Q: What chemical problem does this site on the fungal N-terminal domain-containing protein from Chaetomiaceae pose?

A: Its largely helical surface mixes leucines and phenylalanines with glycines, threonines and a few charges. A binder has to cover the nonpolar patches while satisfying the polar groups among them. All structures and binding changes here are computed, with no measurement to confirm them.

Q: The target sequence is: MDPFSIATGILGLLGTAATVIKFLDTVKSTLKDAPRTVAWALAEVDDVHSAITRLHGLFEHIDSIPEDARALVTVQDAAVTVSELVTSFDDLVDVLKPFGLLDPALMTTWDKAKWARRQDDVAKVIMRIQTRKASLTLMLNIFQW

The starting minibinder is: SKEEVEEIKEEIEEVAELDEEAGVLSDEEISNIKKSALSLLERASSPESLKELRNALNPRRRLLKSFIKQRKKAQ

Predicted structure:
Amino acid sequence: MDPFSIATGILGLLGTAATVIKFLDTVKSTLKDAPRTVAWALAEVDDVHSAITRLHGLFEHIDSIPEDARALVTVQDAAVTVSELVTSFDDLVDVLKPFGLLDPALMTTWDKAKWARRQDDVAKVIMRIQTRKASLTLMLNIFQW
Amino acid sequence: SKEEVEEIKEEIEEVAELDEEAGVLSDEEISNIKKSALSLLERASSPESLKELRNALNPRRRLLKSFIKQRKKAQ
Repeated sequence: MDPFSIATGILGLLGTAATVIKFLDTVKSTLKDAPRTVAWALAEVDDVHSAITRLHGLFEHIDSIPEDARALVTVQDAAVTVSELVTSFDDLVDVLKPFGLLDPALMTTWDKAKWARRQDDVAKVIMRIQTRKASLTLMLNIFQW
Repeated sequence: SKEEVEEIKEEIEEVAELDEEAGVLSDEEISNIKKSALSLLERASSPESLKELRNALNPRRRLLKSFIKQRKKAQ
């Protein structure tokens, strides 16, 4: 995967992550007694979105990154991380669909019991995303030095 | 091709308009994503690059159209 392909992957991630954040924030702020796992999921996706936003800035200006820093973090490492994040966010959209991510009408009848039964599926996807957040943070610290 | 580049530019603008209608993202977020997509379009040097950019846009476009359609049905 070359730098152009990484940048296009990041572009997709920015929109999807922001959409998930807005949805989870809506659930947290509008439901009485929203499950604590909703707030946890929001915080984790928000953190990863911040890291993705910083990575986007670096890849728009890849020629400005010092060559010694680029030798420490390969384009291949970034490509793997971005590819896995794209897959993980697609999975997150899929597991959140039943809760109103793509259907605002479901917010008026939001089902806490359904969430309780499915929250482990959501948590598993978020844990995969968390693992890649650690990789993003390392890359960003090296590029920012 | 010039025709393909113009088509993708129109798709970028359509996604931005859909985002504005959906109201999920702030105006600043929409502008930044649109600007980034246009920058990538300018940098696209091959049919493969154009296909990759289109592949990044199409899922967002479909997501937003579905969201807006479902919202109108709920009204």

What does S36E+S66A do to this binder?

A: Computed binding goes down. Binder S36, in helix 2, hydrogen-bonds to target H56 and E60, while S66 only grazes target L102. The mutant cannot be placed reliably. Glutamate may repel target E60, but the two substitutions are not separated.

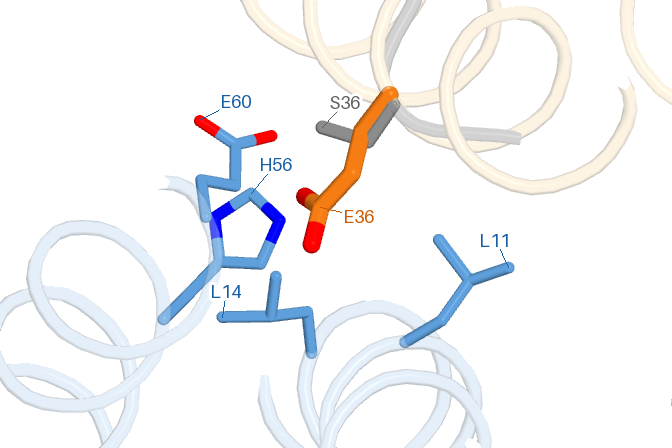
S36E near target L11, H56 and E60, overlaid on the template's pose, with the old side chain gray, the new one orange and target residues blue. Dashes in these pictures mark polar contacts in a single prediction; the description keeps to bonds found in a majority of the models.

Q: What about S49Q+Q70N, in helix 3?

A: This pair is predicted to boost binding greatly, and the mutant becomes the template for further substitutions. Position 49 rests against target F4 either way. Where Q70 merely brushes the target, the shorter N70 hydrogen-bonds to the backbone of target L102 and packs against D103. That bond plausibly helps, though Q49 may share the credit.

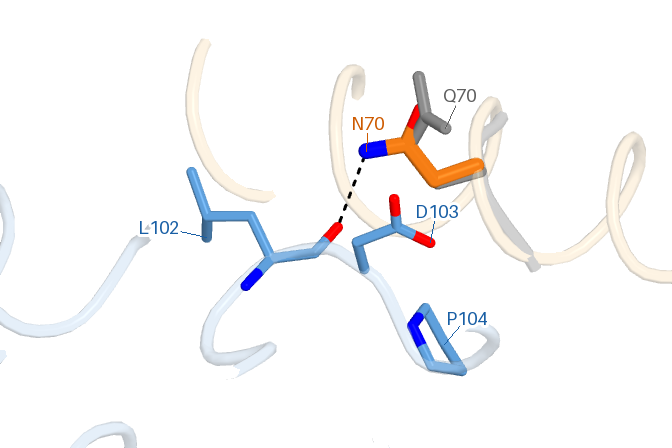
Q70N beside target L102, D103 and P104.

Q: And R71E, one residue along?

A: Computed binding falls sharply, so R71 stays. Both side chains lie against target P104, and the contacts do not explain the loss. The charge reversal may be responsible.

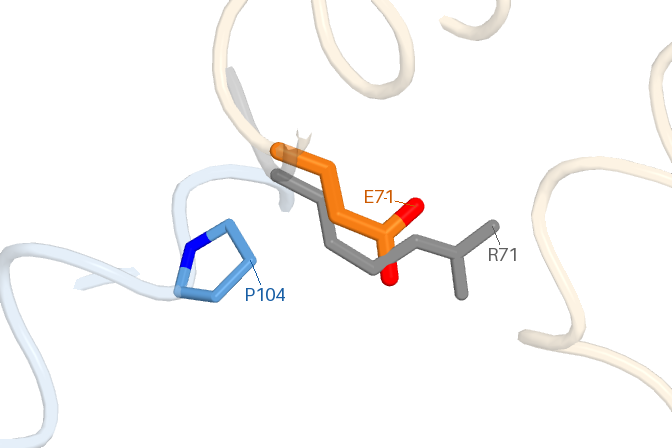
R71E beside target P104.

Q: How does L40V, in helix 2, fare?

A: It is expected to be a weaker binder. Leucine spans target F4, A7 and T8, whereas the shorter valine reaches only F4. Binder E29 gains a salt bridge to target K22, and binder E52 meets target F4, but these apparently cannot replace the lost coverage.

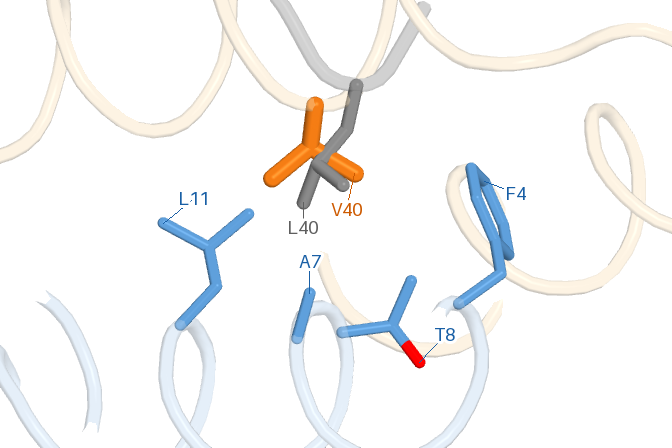
L40V with target F4, A7, T8 and L11.

Q: What comes of I33M+R60Q?

A: It is predicted to diminish binding greatly. Binder R60, in helix 3, lies over target G15 and hydrogen-bonds to its backbone and to target T19. Glycine leaves the backbone accessible, yet glutamine makes neither bond. That is the likelier cause, since M33 keeps isoleucine's contact with target L11 and adds G15.

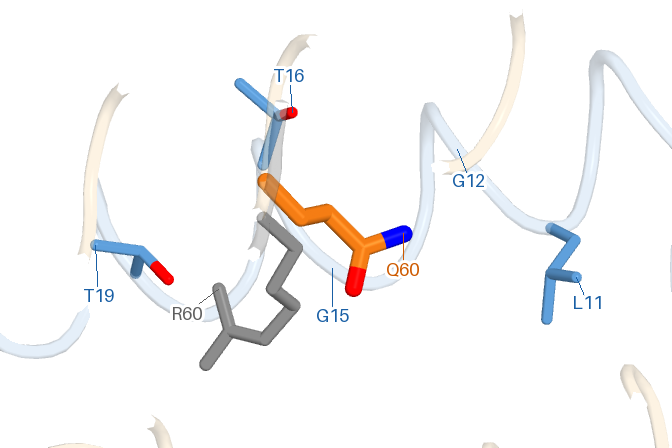
R60Q with target L11, G12, G15 and T19.

Q: And A44Y, in a binder loop?

A: Computed binding is about unchanged, and the template keeps alanine. Either residue touches target F4, so the ring seems to add little. Elsewhere, binder Q49 gains a hydrogen bond to target D2, while binder S36 loses its bond to target E60.

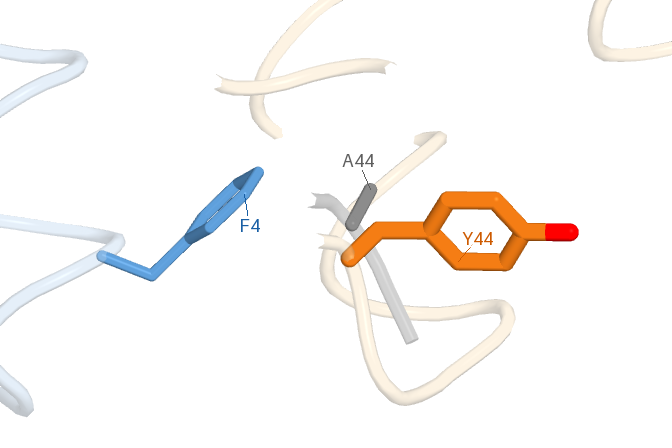
A44Y beside target F4.

Q: What does F67Y+A74D do, toward the end of helix 3?

A: The mutant is expected to be a much weaker binder. In the template, F67 covers target L102 and P104, and A74 meets target A105. The mutant's placement is uncertain, but both substitutions add polar groups where the partners are nonpolar, and stripping water from either could be costly.

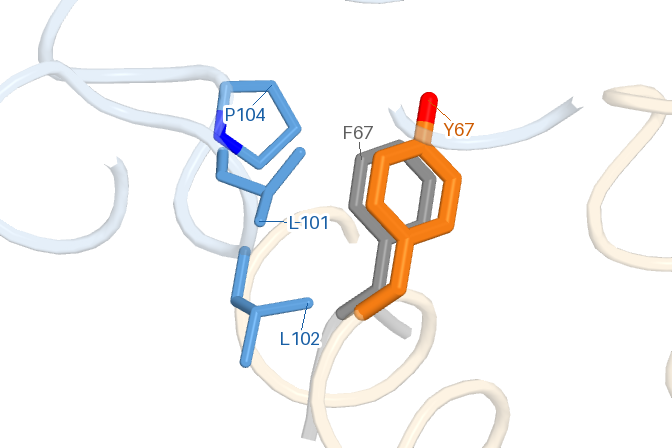
F67Y with target L101, L102 and P104.

Q: How about A37D+S66G?

A: Computed binding drops steeply, with no dependable bound structure. Binder A37 and S66 only skim target L11 and L102, respectively. Aspartate may put a charge too near nonpolar surface, or glycine may loosen helix 3.

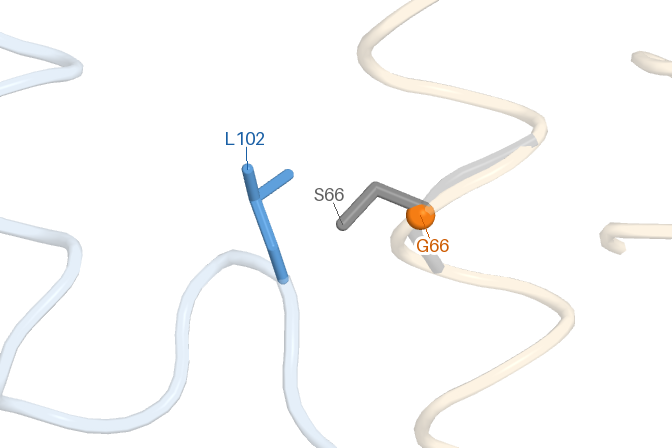
S66G near target L102, overlaid on the template's pose.

Q: And R43T+L53A?

A: A large loss of binding is predicted. Binder R43 lightly touches target F4, F59 and I62, as binder L53 does target T8 and L11. Such slight contacts explain little, and the mutant's position is unresolved. Trimming leucine might weaken the binder's own packing.

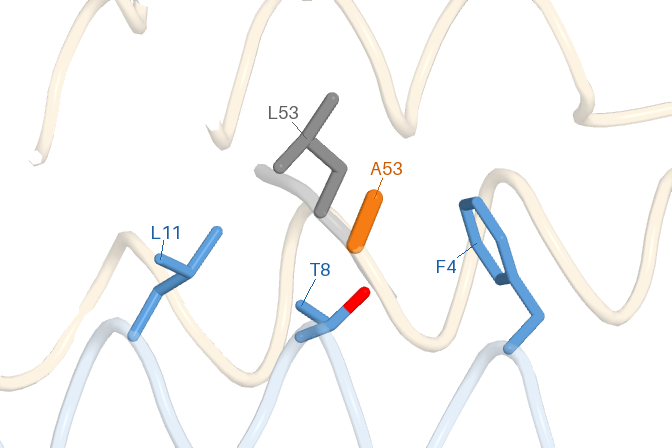
L53A with target F4, T8 and L11.

Q: What happens with E29L+I33F, both in helix 2?

A: Computed binding goes far down. Binder L29 reaches target H49, and F33 covers target G15 as well as L11. Despite these and other gains, binder V24 loses target T19, binder A56 loses target T8, and binder S36 loses its bond to target E60. The bulkier ring may shift the whole interface.

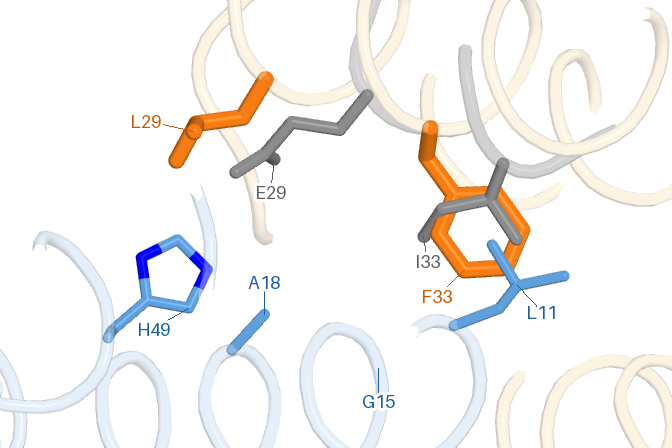
E29L+I33F with target L11, G15, A18 and H49.

Q: And L40M+S66Y?

A: This is predicted to diminish binding. M40 retains target F4, A7 and T8, and Y66 settles against target L102, while binder R71 leaves target P104. The contacts offer no clear cause, although flexible methionine may fit less well than leucine.

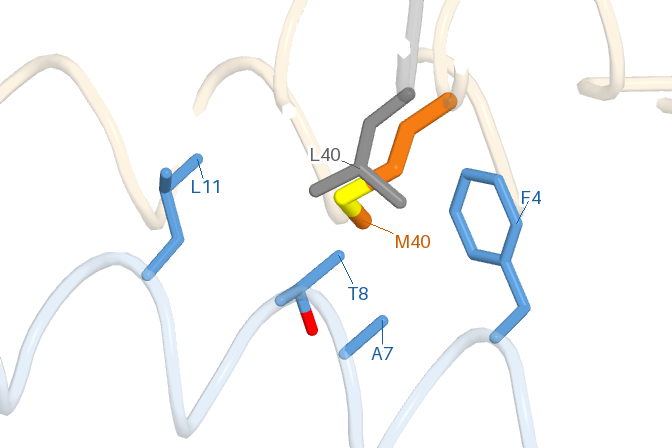
L40M with target F4, A7, T8 and L11.

Q: What about R43L+Q49W?

A: It is expected to bind much more weakly. L43 has no lasting contact with the target, while W49 stays on target F4 and hydrogen-bonds to target D2. An added bond is thus no guarantee of improvement. The cost could come from tryptophan's bulk or from removing arginine.

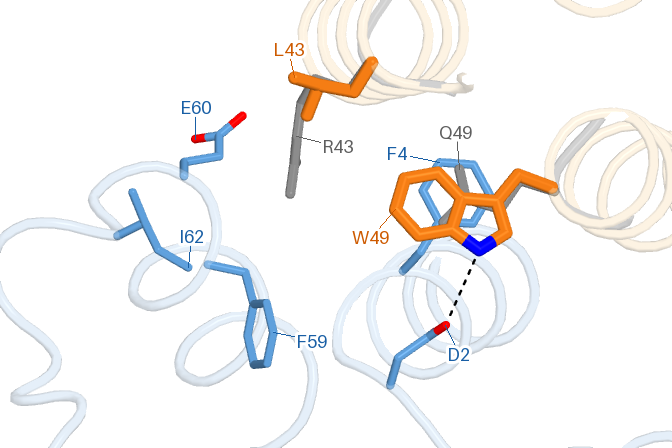
R43L+Q49W with target D2, F4, F59 and I62.

Q: And Q49V alone?

A: Computed binding goes down a long way. Glutamine sits against target F4, but the valine mutant has no trustworthy placement. Valine branches close to the backbone, suits helices less well and lacks a polar tip, any of which could matter.

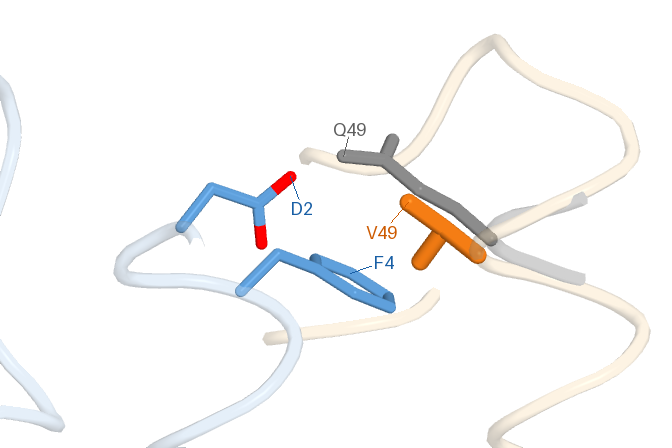
Q49V near target D2 and F4, overlaid on the template's pose.

Q: What does F67I do?

A: Computed binding goes up, and this mutant becomes the template. Isoleucine meets target L102 and P104 just as phenylalanine does, so the contacts leave the gain unexplained; a compact aliphatic group may fit more snugly. Binder R71 loses target P104 here too, suggesting that this contact is dispensable.

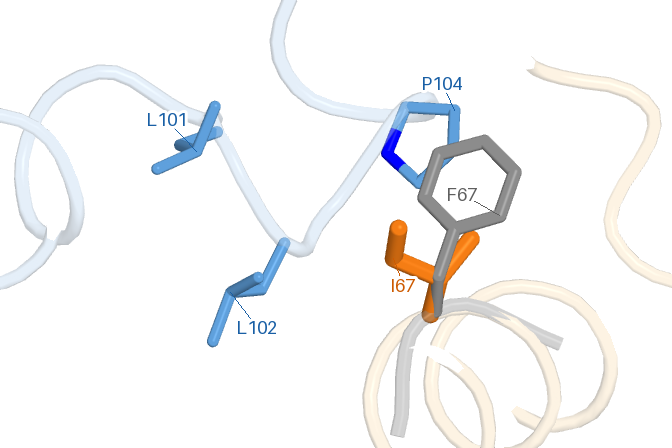
F67I with target L101, L102 and P104.

Q: How does L53Y+S66R compare with that template?

A: It is predicted to diminish binding severely, and its bound arrangement is uncertain. Binder L53 just reaches target T8 and L11, and binder S66 just reaches target L102. Both replacements are larger and carry polar ends, so they may crowd these mostly nonpolar spots.

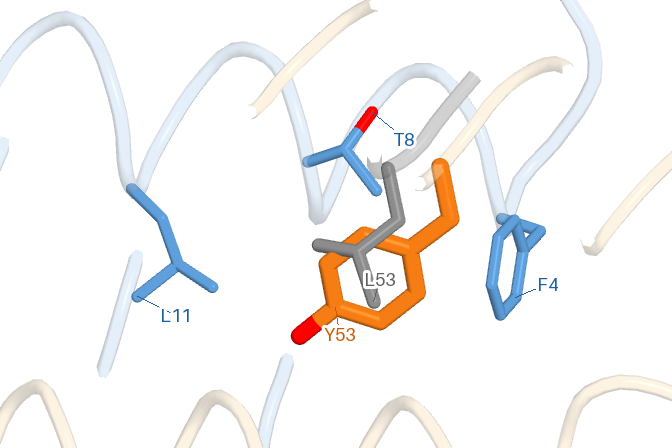
L53Y with target F4, T8 and L11.

Q: And A44G+Q49H?

A: Computed binding holds roughly level, so neither substitution is kept. G44 nearly loses target F4, while binder H49 keeps F4 and hydrogen-bonds to target D2. Both changes may be neutral, or they may cancel.

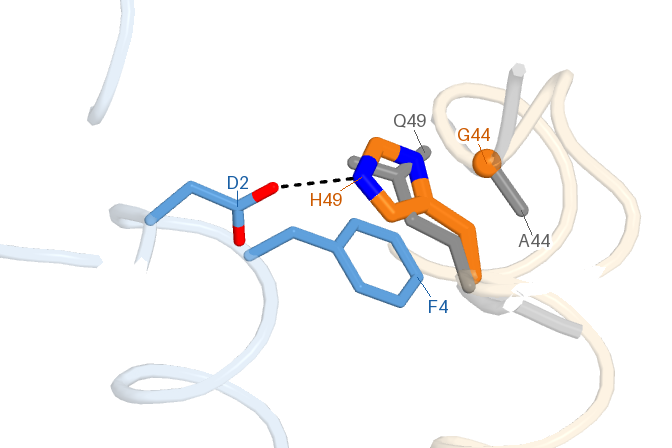
A44G+Q49H with target D2 and F4.

Q: What about N32D+A56M?

A: The mutant is expected to be a stronger binder and becomes the template. Position 32, in helix 2, has no persistent target contact before or after. In helix 3, A56 touches only target T8, whereas M56 extends across T8, L11 and G12. Binder S36 also gains target L11, and binder L53 closes on target F4. Methionine probably fills the space that glycine leaves open, though D32 could contribute.

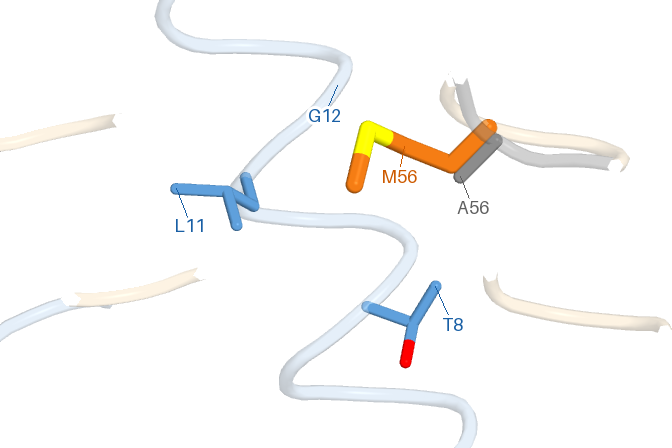
A56M with target T8, L11 and G12.

Q: Which design is best overall?

A: The one carrying N32D+S49Q+A56M+F67I+Q70N. It is predicted to bind far more strongly than the starting design, with a confidently modelled interface. Its sequence is: SKEEVEEIKEEIEEVAELDEEAGVLSDEEISDIKKSALSLLERASSPEQLKELRNMLNPRRRLLKSIIKNRKKAQ

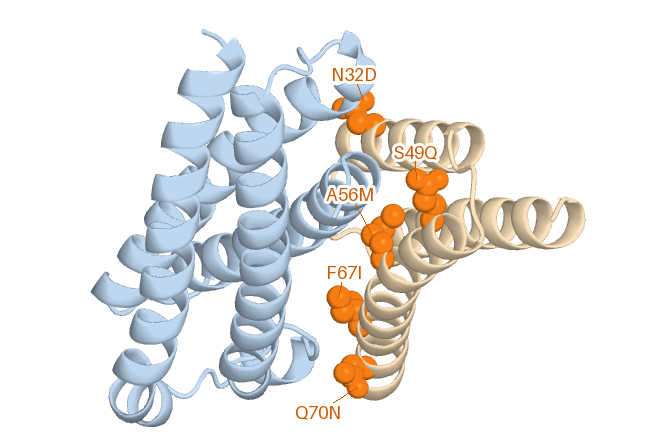
The final complex, with the target pale blue, the binder pale orange and side chains that differ from the start as orange spheres.

Q: What does this target want from a binder?

A: The predictions favor fitted nonpolar packing with well-placed hydrogen bonds. For packing, they favor binder L40 over target F4 and A7, M56 across target T8, L11 and G12, and I67 against target L102. Binder V24, L25, I33 and L53 extend the coverage.

For polar side chains, they favor binder S36 bonding to target H56 and E60, R60 reaching target G15 and T19, N70 bonding to the backbone of target L102, and Q49 beside target F4. Binder position 44 seems tolerant.

They disfavor valine at binder positions 40 and 49, and glutamate at 71. Less certainly, because the evidence comes from paired substitutions, they also argue against shortening R60, replacing L53 or S66, enlarging I33, adding a hydroxyl at 67, or placing acids at 36, 37 or 74.